# A nanobody against a putative uroporphyrin-III C-methyltransferase

The starting design is a nanobody that sets all three CDRs against a surface loop and nearby helices of a putative uroporphyrin-III C-methyltransferase from Lactobacillales. Nothing here was measured: structures and effects on binding are all computed predictions.

Target sequence: MTKIKLVRIYEHEQPAGYRILVDRLWPRGKSKKDANLDEWVKEIGPSTELRKWFNHDDTKYPEFRQKYIAELEHNPVTVSFVTRVKDELAKQDVLFLYGAKNKEHNQAVVLKEYVEQRL

Starting nanobody: QVQLQESGGGLVQAGGSLRLSCAASGNIDNIIASGWYRQAPGKERELVAGIKINGETKYADSVKGRFTISRDNAKNTVYLQMNSLKPEDTAVYYCAVRKLNEGGGIGPTRYWGQGTQVTVSS

Here is the predicted structure of the unmutated complex.
Amino acid sequence: MTKIKLVRIYEHEQPAGYRILVDRLWPRGKSKKDANLDEWVKEIGPSTELRKWFNHDDTKYPEFRQKYIAELEHNPVTVSFVTRVKDELAKQDVLFLYGAKNKEHNQAVVLKEYVEQRL
Amino acid sequence: QVQLQESGGGLVQAGGSLRLSCAASGNIDNIIASGWYRQAPGKERELVAGIKINGETKYADSVKGRFTISRDNAKNTVYLQMNSLKPEDTAVYYCAVRKLNEGGGIGPTRYWGQGTQVTVSS
Repeated sequence: MTKIKLVRIYEHEQPAGYRILVDRLWPRGKSKKDANLDEWVKEIGPSTELRKWFNHDDTKYPEFRQKYIAELEHNPVTVSFVTRVKDELAKQDVLFLYGAKNKEHNQAVVLKEYVEQRL
Repeated sequence: QVQLQESGGGLVQAGGSLRLSCAASGNIDNIIASGWYRQAPGKERELVAGIKINGETKYADSVKGRFTISRDNAKNTVYLQMNSLKPEDTAVYYCAVRKLNEGGGIGPTRYWGQGTQVTVSS
């Protein structure tokens, strides 16, 4: 059974699967060769305003989660993104790649939960 | 934006070999994968072999062990070495490249060559 996996792009070990970068900004220090992406869907990431408001402040994570979910619900690319992920899961695991150091409190965690509820 | 020029097709007897070449020119920035597809009459276009920017390769099951994809970065050229050819390999072969985040939609932008005929006679 295929699944969505969260993978920090800076990890030494990268599992097999379809590689989607879900950050709005390109990860510092990564070449395209090293990133080896299949897709970069920056439009699915949180808005610039929300990112600046959150500013990696873990105490804001519960509110960040709710605000990001609201953005996803009104984002014109969300339906296409969910459909794209569903189609690829029929073939292989899908990796949501992200750069944030906090593996538990980042936008990719929220996005994975959001997409999984709609598969 | 990207021009792909294919060469190396032709007629060959079963058991023979061919090498296809695909030279890329124009706006070649952000190419993240290159590959060969084929289409026989009345059938859908199918992936034959692909090579990603980091060098990882992928092959259709029907060609594994017989075909080898390779890339010459200095020449911006992708090759498909086809050995032990079978009549079933007869098709138009298309070079394709994928670019990251061009075209404004979900999914990478893909560019195609015009195709080169490969015919394998028994």

Numbering is sequential along each chain, not an antibody scheme, and residues belong to the nanobody unless marked as the target's. In CDR1, N30 hydrogen-bonds to target K32 and I32 rests on target D38, which also forms salt bridges with K52 of CDR2 and R98 of CDR3. I53 and N54 cover target K32, K33 and N36. Along CDR3, L100 lies among target W26, L37, E39 and W40, I106 reaches target S80 and R84, and G107 and P108 meet target E39.

Each mutant is made from, and compared with, the parent sequence, meaning the best design so far.

## The target loop and its flanks

N101Y replaces a CDR3 asparagine that only grazes target W40 and K42. The mutant is a poorer predicted binder. The tyrosine lies against target W40 and E43, but I106 loses target R84, so accommodating the ring may disturb the rest of CDR3.

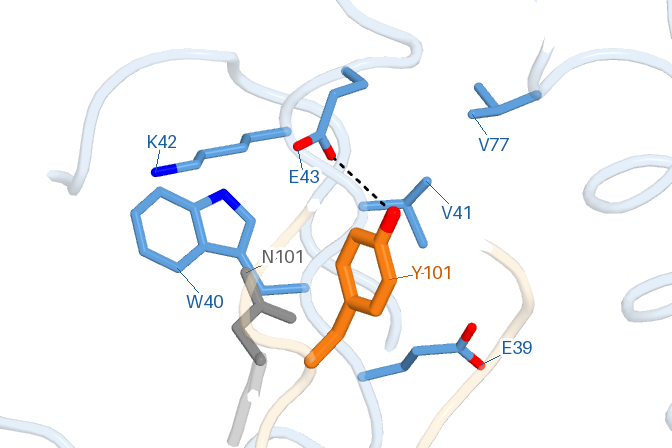
N101Y near target W40, K42 and E43, with the old side chain gray, the new one orange and target residues blue. Only one of the repeated predictions is pictured each time, with dashes for its possible hydrogen bonds; the text follows the consensus of the predictions, so the two can differ.

I32F puts an aromatic ring where the CDR1 isoleucine rests on target D38. The modelled interface deteriorates sharply. F32 touches target L37 as well as D38, while L100 trades target E39 for target K32. The ring may be too bulky to leave its neighbours seated as before.

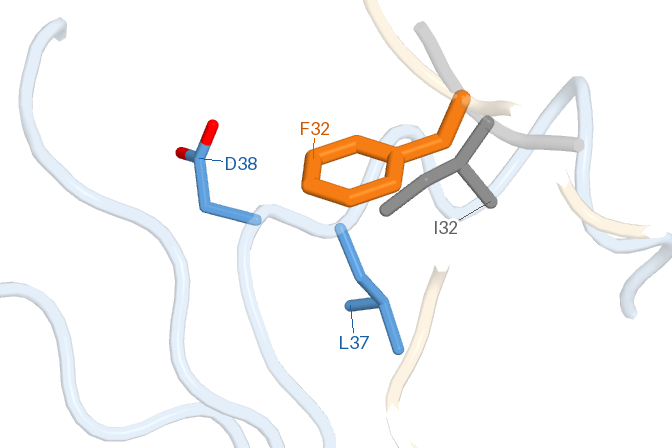
I32F beside target L37 and D38.

I32Y, I53E, N54E and R98H together alter the packing and a salt bridge at target D38, plus the CDR2 contacts with target K32, K33 and N36. This mutant underperforms badly in silico. It cannot be placed reliably; removing an arginine and adding acids near target D38 is a plausible cause, though no mutation is isolated.

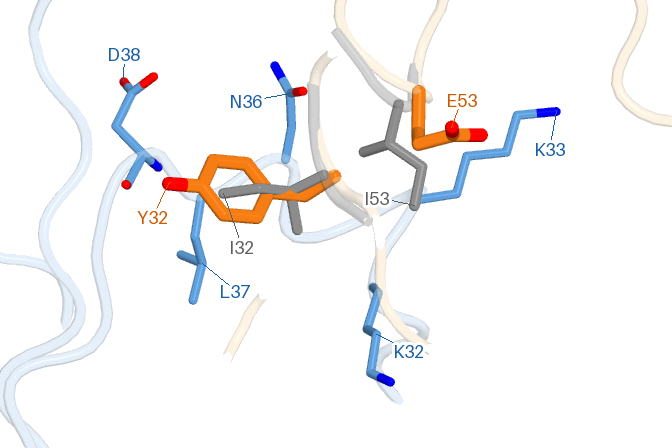
I53E and I32Y laid onto the parent's pose, near target K32, K33 and D38.

N54D gives a negative charge to the CDR2 residue lying against target N36. It is predicted to destabilize the complex. Yet D54 adds a hydrogen bond to target N36, G104 gains a backbone hydrogen bond with target E43, and I106 reaches target V77 and F81. These gains do not explain the result.

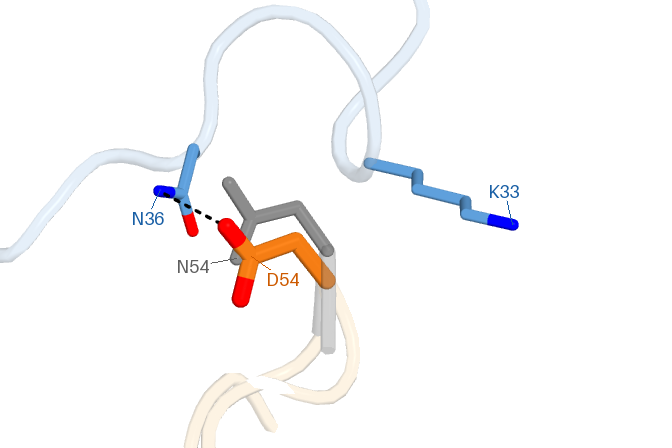
N54D with target K33 and N36.

G107D adds a side chain to the CDR3 glycine that makes a backbone hydrogen bond with target E39. The result is a much poorer predicted binder, with no dependable placement. Aspartate could crowd this close approach, repel the glutamate, or disfavor a backbone shape that glycine allows.

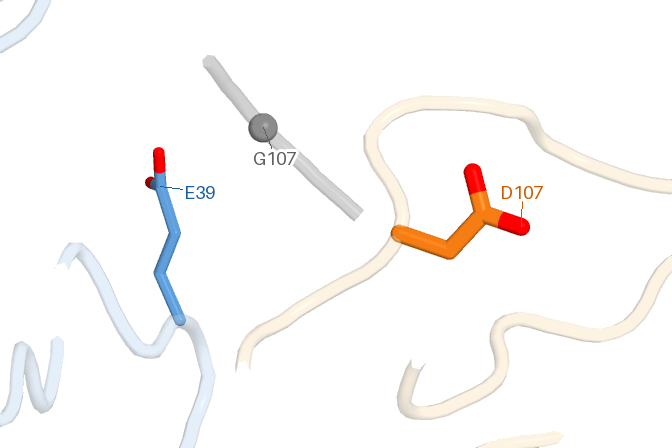
G107D laid onto the parent's pose beside target E39.

I53V, E56I, L100N and N101L span CDR2 and CDR3. I53 covers target K32 and K33, L100 sits by target W26 and W40, E56 skims target N36, and N101 skims target W40 and K42. The modelled interface deteriorates greatly, and no clear binding mode emerges. A polar residue at 100 may sacrifice hydrophobic packing, but the other mutations could contribute.

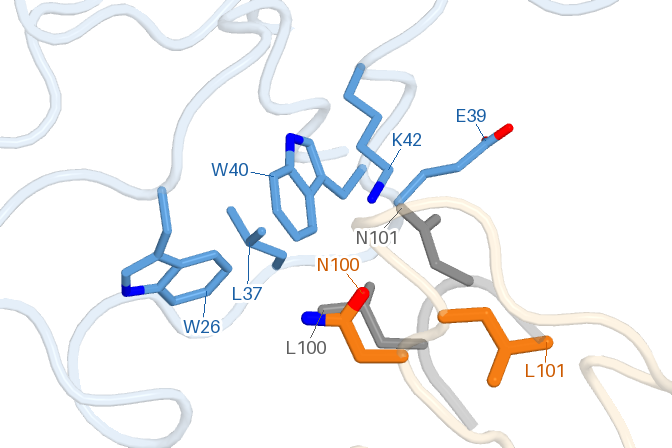
L100N and N101L laid onto the parent's pose, near target W26, L37, W40 and K42.

R98K exchanges one basic residue for another in the CDR3 salt bridge to target D38. Predicted binding is essentially unchanged, and the parent sequence stays. Lysine keeps the bridge, and I106 picks up target F81. Positive charge seems to matter more here than arginine's shape.

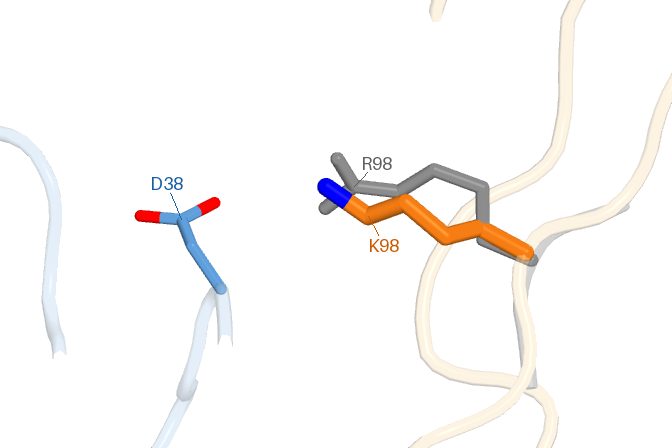
R98K facing target D38.

## The tryptophan patch and neighbouring contacts

K52Y, E56T, L100M and G107H change, respectively, a salt bridge to target D38, a light touch on target N36, the leucine by target W26 and W40, and the glycine at target E39. The combination is predicted to destabilize the complex severely. Its placement is uncertain, so lost charge, altered packing and crowding at 107 all remain possible causes.

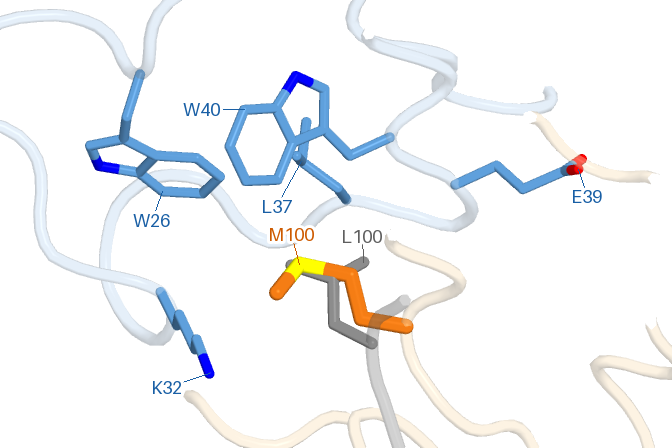
L100M among target W26, K32, L37, E39 and W40.

N30L, I32F, L100T and I106G replace the hydrogen-bond partner of target K32 and the side chains resting on target D38, the tryptophan patch, and target S80 and R84. In silico, the mutant underperforms by a wide margin and finds no convincing orientation. I32F is already costly alone, and shrinking residues 100 and 106 probably removes useful nonpolar surface.

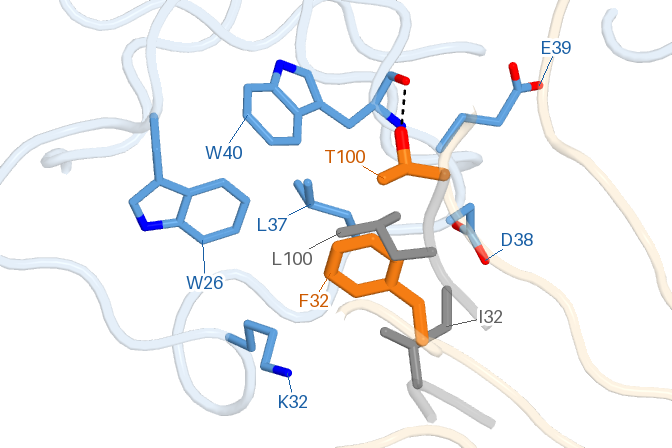
L100T and I32F near target W26, L37, D38 and W40.

I32N places a polar side chain of similar size where isoleucine meets target D38. The modelled interface holds level, and the mutation is not kept. N32 hydrogen-bonds to the backbone of target L37 and D38, while target N36 gains packing from I53 and a hydrogen bond from N54. Set beside I32F, this suggests that size matters more than polarity here.

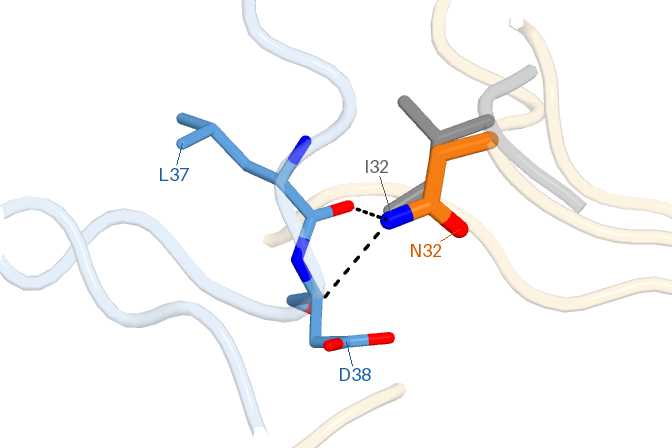
I32N beside target L37 and D38.

N30L, L100M, I106V and G107E alter the contacts with target K32, the tryptophan patch, target S80 and R84, and target E39. This is a far poorer predicted binder, with no trustworthy pose. An acid at 107 echoes G107D, although blame cannot be assigned to one mutation.

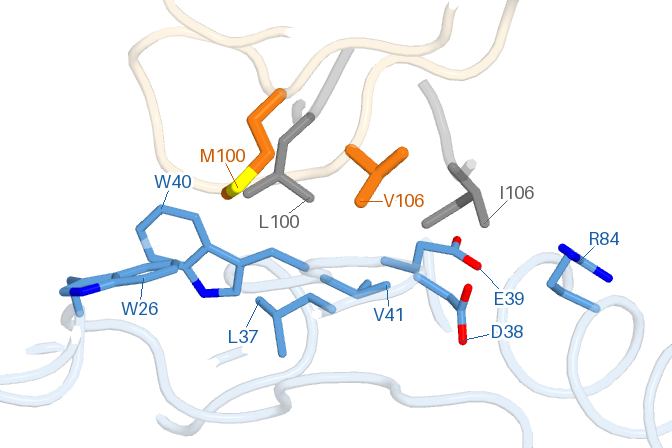
L100M and I106V laid onto the parent's pose, near target W26, W40 and R84.

## CDR2 at target D38 and CDR3 at the helix

K52R swaps the CDR2 lysine that pairs with target D38 for arginine. The modelled interface improves, and this mutant becomes the parent sequence. R52 retains the salt bridge and hydrogen-bonds to both the side chain and backbone of target N36; G104 also gains a backbone hydrogen bond with target E43. The broad guanidinium group probably helps by engaging neighbouring loop residues at once.

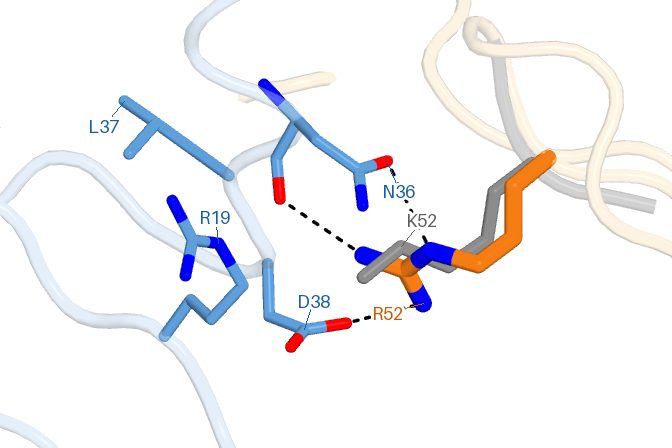
K52R with target R19, N36, L37 and D38.

K99I, I106V, P108S and T109P all fall in CDR3. In the parent sequence, I106 now touches target V41, S80, F81 and R84, P108 rests on target E39, and K99 and T109 have no lasting target contact. The mutant outperforms its parent in silico, and all four mutations carry forward with K52R. V106 keeps the helix contacts but not target V41, S108 only brushes target D38 and E39, I99 and P109 make no steady contact, and G104 loses its bond to target E43. The contacts do not account for the gain; a more favorable loop conformation is one possibility.

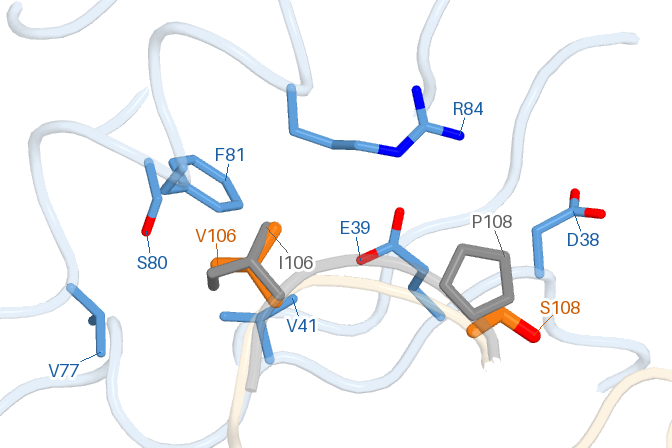
I106V and P108S near target E39, S80, F81 and R84.

## Around target K32, N36, K42 and E43

E102Q neutralizes a CDR3 glutamate that forms a salt bridge with target K32, lies on target W40 and makes a backbone hydrogen bond with target K42. Predicted binding hardly moves, and E102 stays. Glutamine keeps only the tryptophan contact, suggesting that the polar interactions add little net benefit, perhaps because water competes for them.

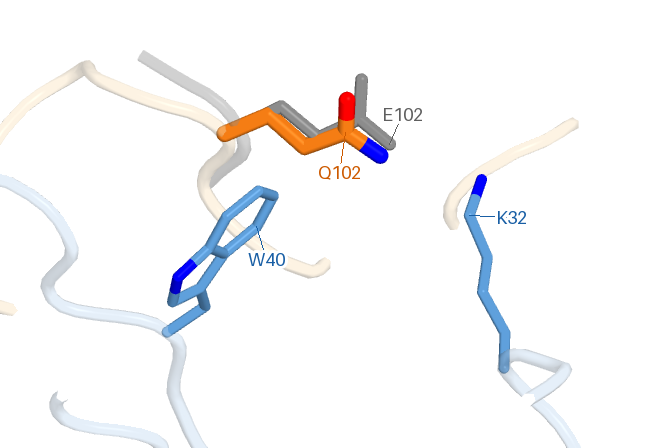
E102Q with target K32 and W40.

N54H brings an imidazole ring to the CDR2 position against target N36. The mutant underperforms in silico and is dropped. Like aspartate, histidine keeps the packing and adds a hydrogen bond to target N36, so the contacts again leave the preference for asparagine unexplained.

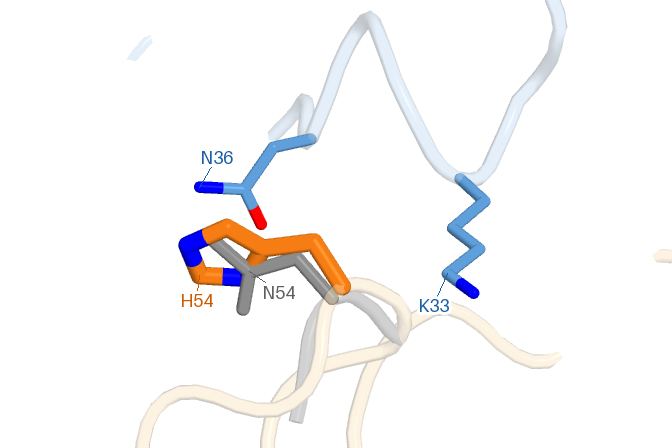
N54H with target K33 and N36.

G104N adds an amide side chain to a CDR3 glycine that lightly touches target K42 and E43. The complex is predicted to be about as stable as before, and the parent sequence stands. N104 settles against target E43, apparently too peripheral a contact to matter much.

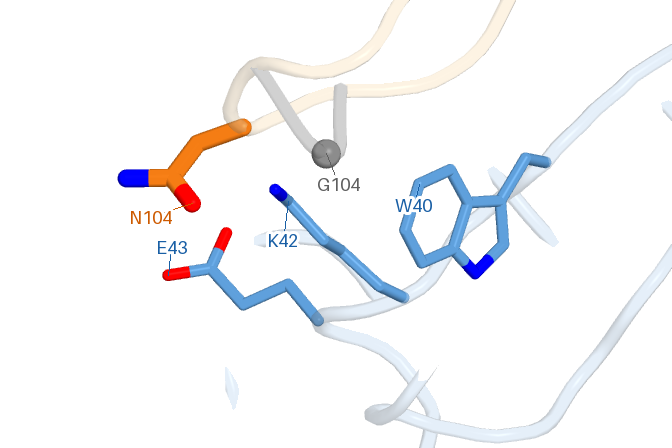
G104N near target W40, K42 and E43.

G103Q changes the adjacent glycine, which also just skims target K42 and E43. The mutant is neither a better nor a poorer predicted binder and is not adopted. Glutamine makes the same faint contacts and probably remains mostly in solvent.

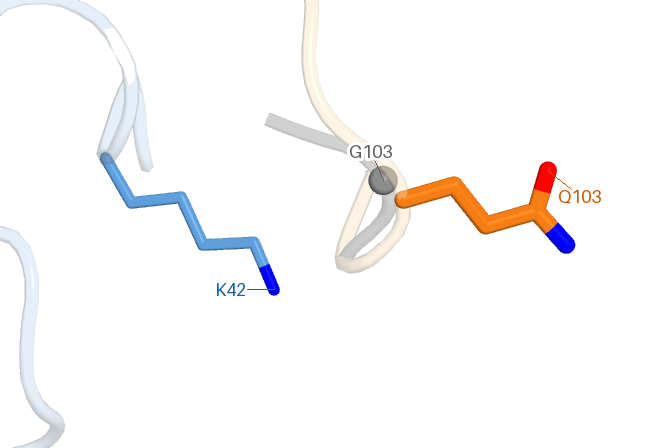
G103Q beside target K42.

## The whole interface

The best design carries K52R, K99I, I106V, P108S and T109P. It is a far better predicted binder than the starting design, and its interface is modelled with confidence.

Final nanobody: QVQLQESGGGLVQAGGSLRLSCAASGNIDNIIASGWYRQAPGKERELVAGIRINGETKYADSVKGRFTISRDNAKNTVYLQMNSLKPEDTAVYYCAVRILNEGGGVGSPRYWGQGTQVTVSS

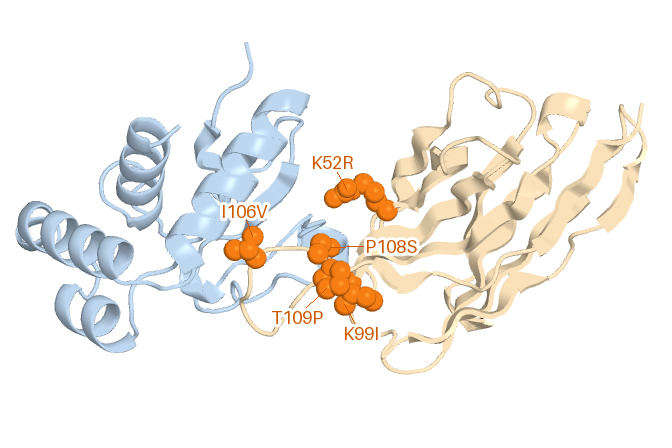
The final complex, with the target pale blue, the nanobody pale orange and side chains that differ from the start as orange spheres.

The predictions favor a binder centred on the target loop from N36 to W40. Target D38 takes positive partners on both CDR2 and CDR3: arginine at 52, which also reaches target N36, and arginine or lysine at 98. Position 32 suits a modest side chain, isoleucine or asparagine, and 54 prefers asparagine. N30 and I53 cover target K32, though neither is tested alone.

In CDR3, the favored design has glycine at 107 against target E39, a branched aliphatic residue at 106 against the helix, and leucine at 100 on the tryptophan patch. Every replacement of that leucine fares badly, but always alongside other mutations. I99, V106, S108 and P109 are supported only as a set, while 102 to 104 each tolerate the amide tried.

The predictions argue against bulky aromatics at 32 and 101, aspartate or histidine at 54, and replacing G107, particularly with an acid. Added contacts alone are a poor guide, since several mutants gain them without any improvement in predicted binding.